# Mutating a minibinder against a bacterial DUF4878 protein

The surface this binder covers on its target, a bacterial DUF4878 domain-containing protein, is mostly beta strands, bordered by helices and loops. It mixes hydrophobic side chains with lysines and arginines.

Target sequence: MIKIFFLLFFVCSCMAPEGPEQALRNFINYRFSGDQTREKLLDMSAGNLQAQIEVLDEESFAKIYKVSDIKLKRVKINLKNCNEESCSITYTLSFSTLRKGNEIFRSEVKKIADMVKVDGSWKVSDVTNIKTYIDSKEPITP

Starting 64-residue minibinder: MEKKVIFRRENDGDVSEQVVSVEEEDLELFLRAIRAAIDVSEDDLDIEAEFDIDGDEIRIRYRN

Predicted complex (target, then binder):
């Protein structure tokens, strides 16, 4: 009985903290989830990004982050340069912009995320936009 | 009515420019797509006046 209880306890402890790539993916998924709060975005961020989110007024925050007509399609990790305390991740983000459930625009964005480890947890400290491509889902209507 | 939206991005001396045909009714939605793509408020977009030339144009500029 006691040995089984210790095994269950060790299994629960095997839920190691997520690495920097997974932390970035969680941040992106949450950012496009439709259920975002400023408080949770601040909790997932640090440094310059956290400061930028913190100072937005409610109207600007809602326009940027609380967008329910955006559907995340894919996150592709292109390159990682990491050490024990920081990680630079280059990634491509694909999403659609909808009207009444119909895809109107498709977007592909290349970015660099700077990840930092804060109290054992990886946070997004900065995001730099490299390239943005936005196209209409339907071709030119004559 | 379709508009030609010229989206220009300047990033540390690199300039990229993209032309997108957008239905007039979708212009606001296009701005939402830009805000989602580059995480900026509308105050950070420099929207230039439309040209009244054959085929309407809208220029949107992002700096920084």
């Amino acid at each position: 009985m006691i040995k089984i209880f210790f095994l269950l306890f060790f299994v629960c402890s095997c839920m190691a903290p997520e690495g920097p790539e997974q932390a970035l993916r969680n941040f992106i998924n949450y950012r496009f989830s439709g259920d975002q709060t400023r408080e949770k975005l601040l909790d997932m961020s640090a440094g310059n990004l956290q400061a930028q989110i913190e100072v937005l007024d409610e109207e600007s925050f809602a326009k940027i982050y609380k967008v329910s007509d955006i559907k995340l399609k894919r996150v592709k990790i292109n390159l990682k340069n990491c050490n024990e305390e920081s990680c630079s991740i280059t990634y491509t983000l694909s999403f659609s912009t909808l009207r009444k459930g119909n895809e109107i625009f498709r977007s592909e964005v290349k970015k660099i995320a700077d990840m930092v480890k804060v109290d054992g947890s990886w946070k997004v400290s900065d995001v730099t936009n490299i390239k943005t491509y936005i196209d209409s889902k339907e071709p030119i209507t004559p | 009515m379709e508009k030609k939206v010229i989206f220009r991005r300047e990033n540390d001396g690199d300039v990229s420019e993209q032309v997108v045909s957008v239905e007039e009714e979708d212009l606001e939605l296009f701005l939402r797509a830009i805000r989602a793509a580059i995480d900026v408020s509308e105050d950070d977009l420099d929207i230039e006046a439309e040209f009244d030339i054959d085929g309407d144009e809208i220029r949107i500029r992002y700096r920084n």

All structures and outcomes here are computed predictions, with no measurements behind them. Each round mutates the working design, meaning the best binder so far.

## Round 1: Ala33Trp + Arg35Asp

Can we make Ala33Trp + Arg35Asp without losing binding? No, predicted binding drops sharply. In the binder's helix, Ala33 sits against target Thr97 and Ile134, and Arg35 against target Lys63. The variant cannot be placed reliably. Tryptophan may be too bulky, but neither mutation can be singled out.

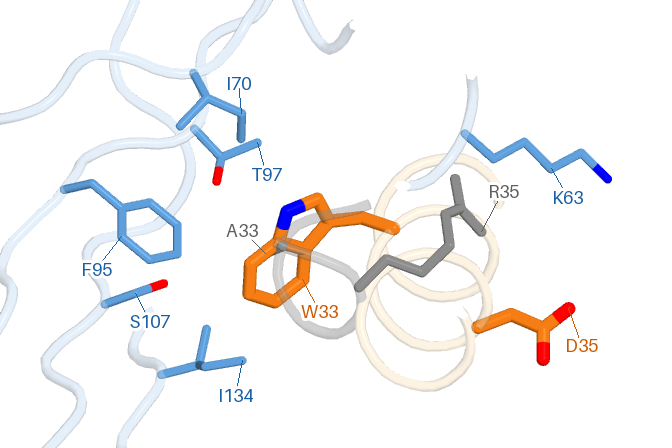
Ala33Trp + Arg35Asp overlaid on the earlier pose, with old side chains gray, new ones orange and target residues, including Lys63, Thr97 and Ile134, blue. The close-ups each come from a single predicted structure, whose polar contacts are dashed; the text follows the consensus of the predictions, so the two can differ.

## Round 2: Ile38Leu + Asp43Glu

How does Ile38Leu + Asp43Glu affect complex formation? It is predicted to favor it, and both mutations enter the working design. Leu38 keeps the backbone hydrogen bond to target Asn129 but stops touching target Thr132. The longer Glu43 forms a salt bridge with target Lys63, where aspartate had no stable partner. Either change could be responsible.

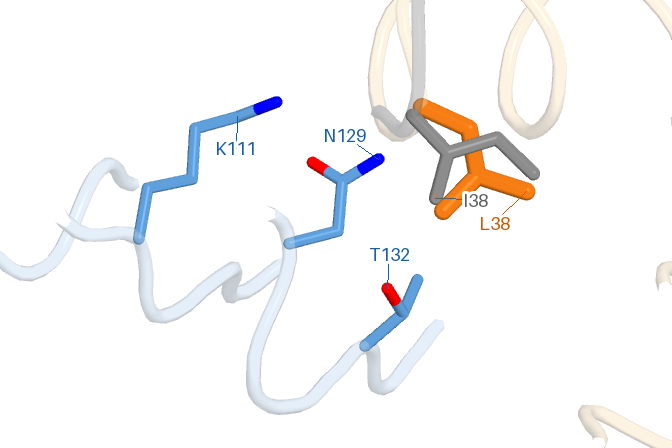
Ile38Leu beside target Lys111, Asn129 and Thr132.

## Round 3: Glu28Asp + Asp39Glu

Does binding get better or worse with Glu28Asp + Asp39Glu? Much worse, by prediction. Asp28 gains a salt bridge to target Arg99, and Glu39 retains those to target Arg31 and Lys111, while binder Glu43 loses its own. These contacts hardly explain so large a fall.

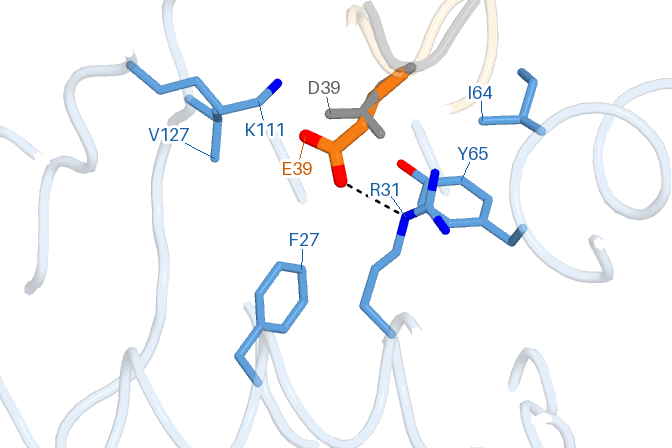
Asp39Glu beside target Arg31, Tyr65 and Lys111.

## Round 4: Arg35Ile

Is Arg35Ile bad news for binding? The prediction is neither good nor bad, so arginine stays. Arg35 only grazes target Arg31 and Lys63, whereas isoleucine rests against target Ile64. Losing binder Glu43's salt bridge may offset that hydrophobic contact.

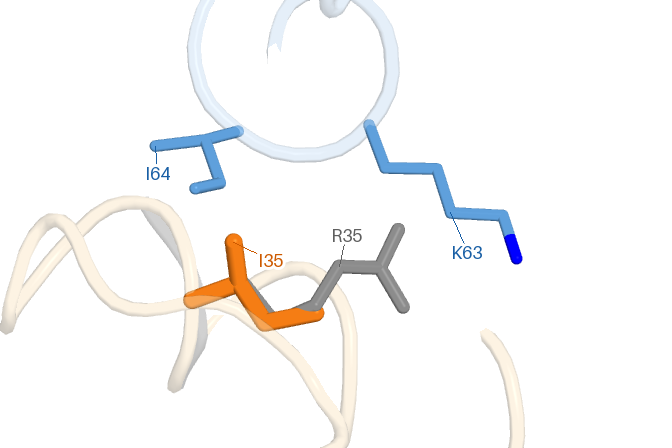
Arg35Ile near target Lys63 and Ile64.

## Round 5: Arg32Lys + Leu38Phe

Could Arg32Lys + Leu38Phe boost affinity? No, modelled affinity falls steeply. Lys32 preserves the salt bridge to target Asp69 and adds packing against target Val67 and Ile70, while Phe38 reaches target Thr132. However, binder Ser21 loses its backbone hydrogen bond to target Ser136, and binder Glu43 its salt bridge. The extra packing may come at the expense of fit elsewhere.

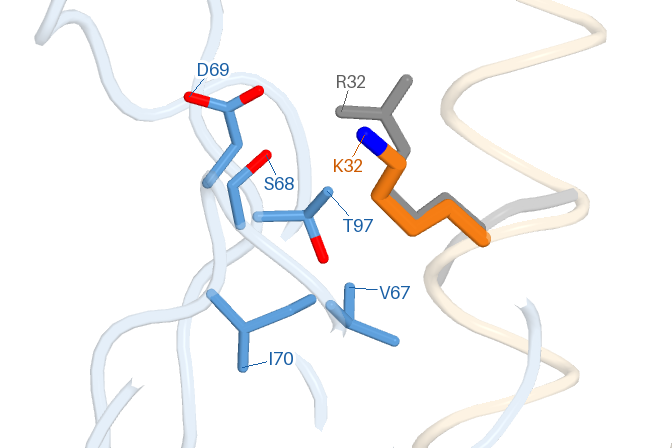
Arg32Lys near target Val67, Asp69 and Ile70.

## Round 6: Gln18Arg + Val40Met

Is Gln18Arg + Val40Met safe to make? No, binding is expected to drop. Gln18 lies against target Tyr133 and hydrogen-bonds to the backbone of target Ile134. Arginine instead reaches target Ser136 and Glu138 through Ile140, while Met40, like valine, makes only glancing contact. The binder shifts and loses other hydrogen bonds, a plausible cause of the decline.

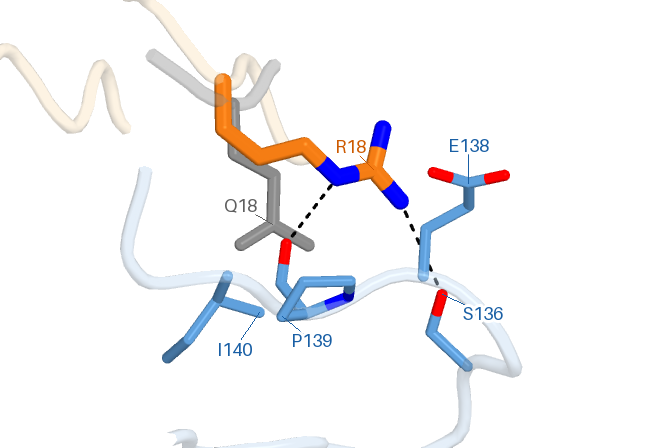
Gln18Arg near target Ser136, Glu138 and Ile140, with the old binder overlaid on the new pose.

## Round 7: Ala36Val

What does Ala36Val do to complex formation? It is predicted to leave it about the same, so alanine stays. Valine keeps the contacts with target Ile70 and Phe95 and adds target Phe32 and Val67, while binder Glu43's salt bridge disappears. This hydrophobic patch seems to accept a little more bulk without rewarding it.

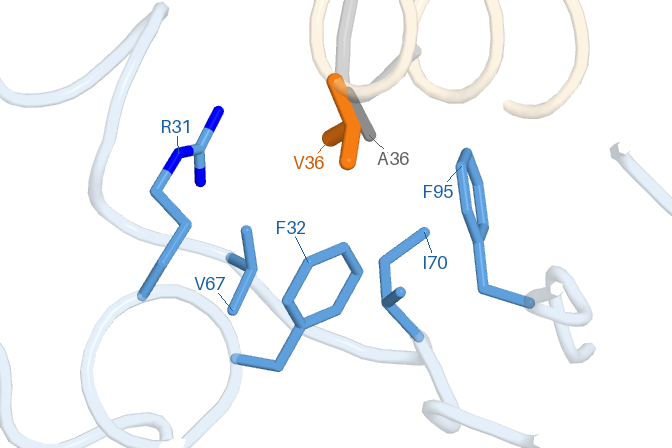
Ala36Val among target Phe32, Val67, Ile70 and Phe95.

## Round 8: Asp39Glu

Is binding better or worse with Asp39Glu alone? Worse, according to the prediction. The salt bridges to target Arg31 and Lys111 survive, but binder Glu42 replaces Glu43 at target Lys63, suggesting that the extra length disturbs the loop. Round 3's larger fall hints that Glu28Asp adds harm of its own.

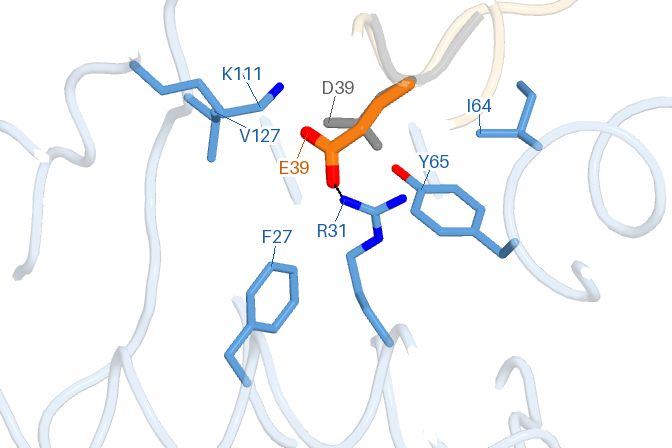
Asp39Glu with target Arg31, Ile64 and Lys111.

## Round 9: Ser21Ile + Glu43Asp

Does Ser21Ile + Glu43Asp spell trouble? No, computed binding is about level, and the pair is not kept. Position 21 bonds to target Ser136 through its backbone, which isoleucine can also do. Asp43 gives up the salt bridge to target Lys63, so that bridge may matter little, unless Ile21 compensates.

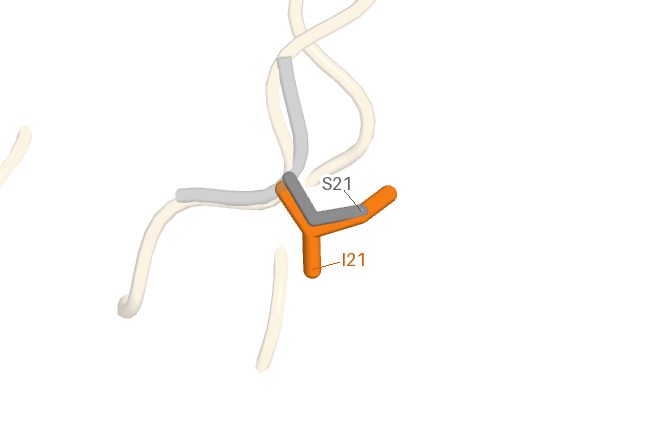
Ser21Ile, with no target residue near enough to draw.

## Round 10: Phe30Arg + Ala37Arg

Might Phe30Arg + Ala37Arg strengthen binding? No, predicted binding is far weaker. Phe30 normally lies against target Phe105 and Ile134, and Ala37 against target Phe95. With the arginines, no trustworthy bound arrangement emerges. Long, charged side chains probably suit this hydrophobic surface poorly.

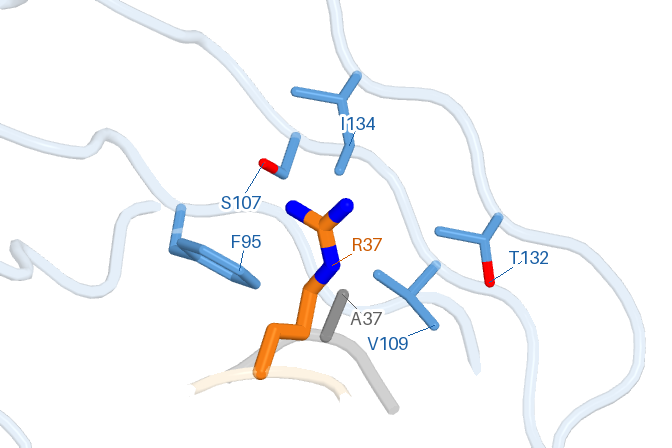
Ala37Arg overlaid on the earlier pose, near target Phe95, Val109 and Ile134.

## Round 11: Arg35Ile + Asp39Glu

Can we combine Arg35Ile + Asp39Glu at no cost? No, modelled binding declines. Ile35 again meets target Ile64, and Glu39 keeps its salt bridges while binder Glu43 loses its partner. The result fits the single mutations, with isoleucine apparently failing to rescue the longer acid.

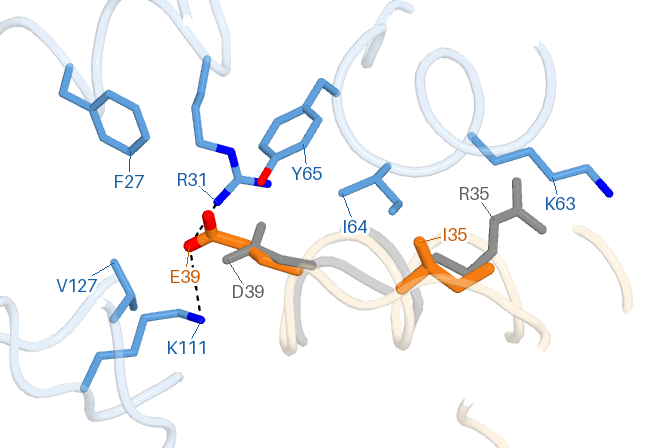
Arg35Ile + Asp39Glu near target Arg31, Ile64 and Lys111.

## Round 12: Arg32Ser

How does complex formation respond to Arg32Ser? Little change is predicted, and arginine stays. Serine loses the salt bridge to target Asp69 and merely brushes target Val67 and Ile70. That bridge looks dispensable, although new contacts from binder Arg35 to target Lys63 may compensate.

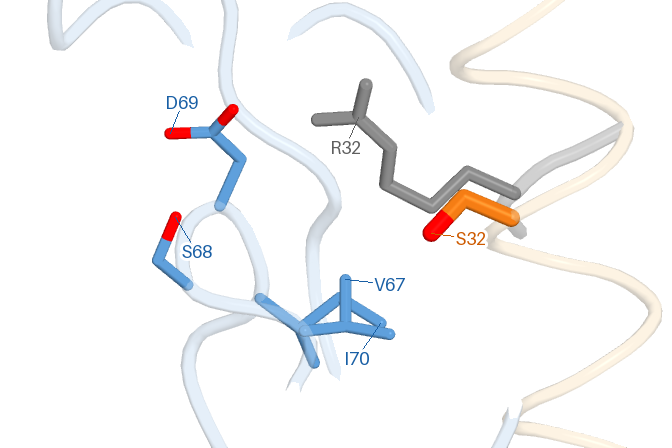
Arg32Ser beside target Val67, Asp69 and Ile70.

## Round 13: Ile34Val + Asp39Pro

Which way does binding move with Ile34Val + Asp39Pro? Sharply down, by prediction. Val34 still touches target Ile134. Pro39 meets target Tyr65 but has no charge to pair with target Arg31 and Lys111, and binder Leu38 loses its backbone hydrogen bond. Those losses could explain the fall, though neither mutation is tested alone.

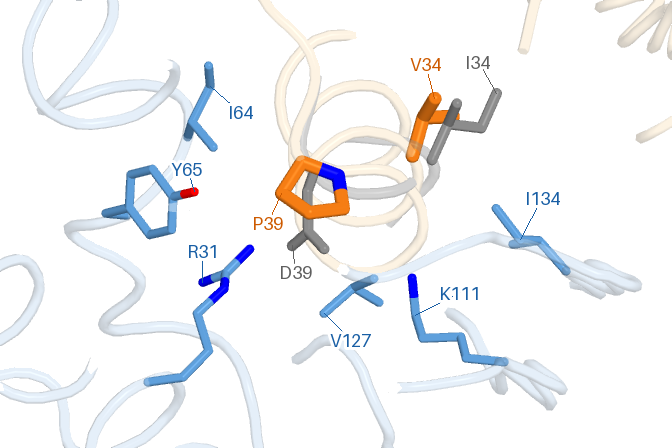
Ile34Val + Asp39Pro with target Arg31, Tyr65, Lys111 and Ile134.

## Round 14: Arg35Asp

Is Arg35Asp alone bad news? Yes, very bad for predicted binding. Like arginine, aspartate only skims target Arg31 and Lys63, so local contacts offer no explanation. Farther away, binder Leu29 loses packing and binder Ser21 its hydrogen bond. Since isoleucine is tolerated, aspartate's charge or weak helix-forming tendency may be the problem.

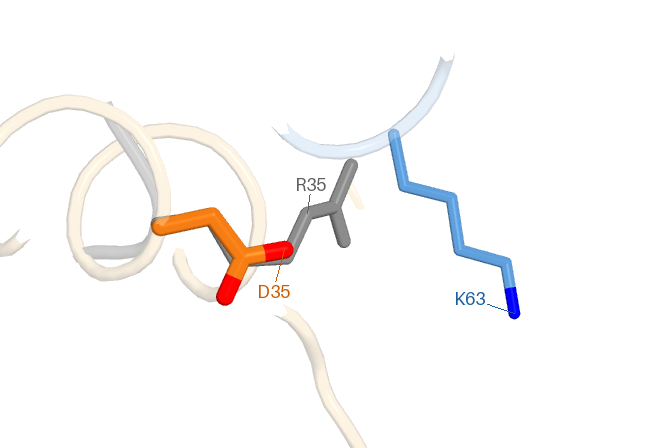
Arg35Asp beside target Lys63.

## Round 15: Val20Thr + Leu38Glu

Could Val20Thr + Leu38Glu raise affinity? No, it is expected to stay level, and neither is kept. Thr20, like valine, hardly meets the target. Glu38 keeps the backbone bond and adds hydrogen bonds to target Asn129 and Thr132, perhaps just repaying the cost of taking a charge out of water.

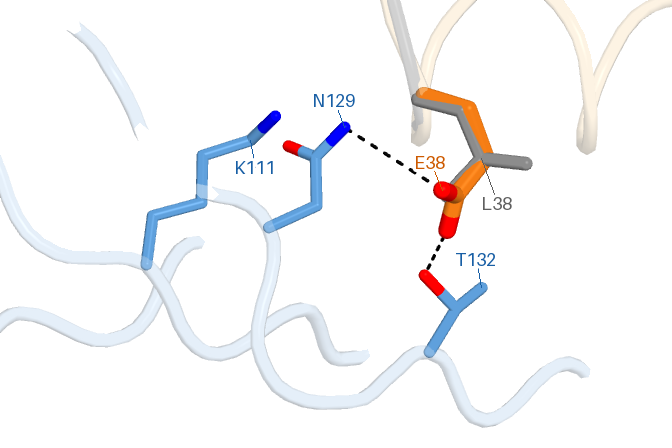
Leu38Glu near target Lys111, Asn129 and Thr132.

## Round 16: Ser16Asp

Can we introduce Ser16Asp without sacrificing binding? Yes, computed binding holds steady, though serine stays. Ser16 has no lasting target contact, and aspartate only grazes target Lys131 and Thr132, probably too distant for a useful charge pair.

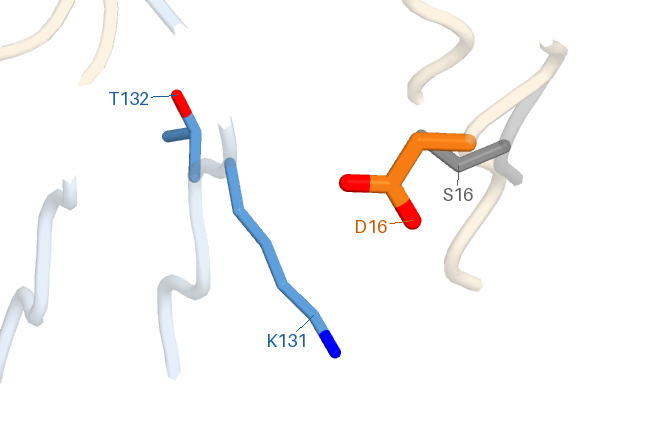
Ser16Asp near target Lys131 and Thr132.

## Round 17: Arg9Glu

What does Arg9Glu mean for complex formation? It is predicted to favor it strongly, and it joins the working design. On the binder's first strand, Arg9 already touches target Thr132 and bonds to its backbone. Glutamate does both, adds a hydrogen bond to that threonine's side chain and lies against target Lys131. Binder Asn11 moves its hydrogen bond from target Asn129 to Ile130, and binder Gln18 gains one to target Thr132's backbone. Reversing the charge beside a lysine may relieve repulsion, although no salt bridge appears.

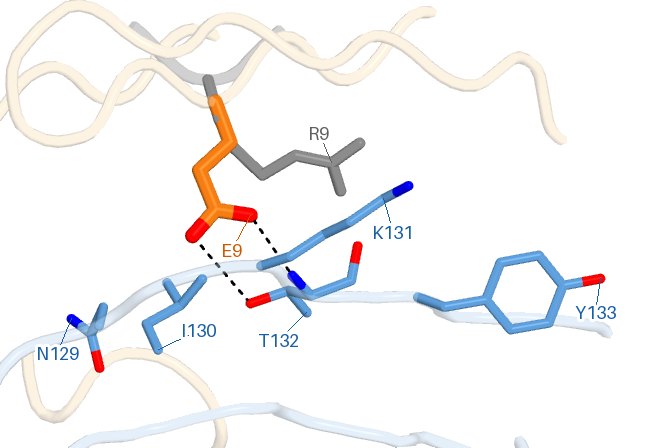
Arg9Glu alongside target Ile130, Lys131 and Thr132.

## What the target wants

The best design overall carries Arg9Glu + Ile38Leu + Asp43Glu. It is predicted to bind far better than the start, with a confidently modelled interface.

Final sequence: MEKKVIFREENDGDVSEQVVSVEEEDLELFLRAIRAALDVSEEDLDIEAEFDIDGDEIRIRYRN

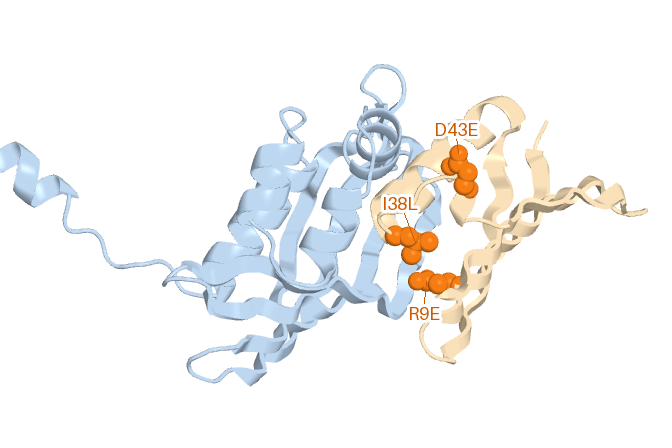
The final complex, with the target pale blue, the binder pale orange and the mutated side chains as orange spheres.

The predictions favor a hydrophobic helix face, with binder Leu29, Phe30 and Ile34 covering target Phe105 and Ile134, and small residues at binder positions 33 and 37. Alanine or valine serves at 36. At the edges, binder Asp26 pairs with target Arg99, and binder Asp39 with target Arg31 and Lys111.

Along the target strand from Asn129 to Ile134, they favor hydrogen-bonding partners: binder Glu9, the clearest single gain, alongside Asn11, Gln18 and the backbone of Leu38.

They disfavor glutamate at binder position 39 and aspartate at 35. Bulky or charged residues in the helix's hydrophobic face, proline at 39 and arginine at 18 also look risky, though these appear only in paired mutations. Extra contacts alone are a poor guide, since several variants gain them with no predicted benefit.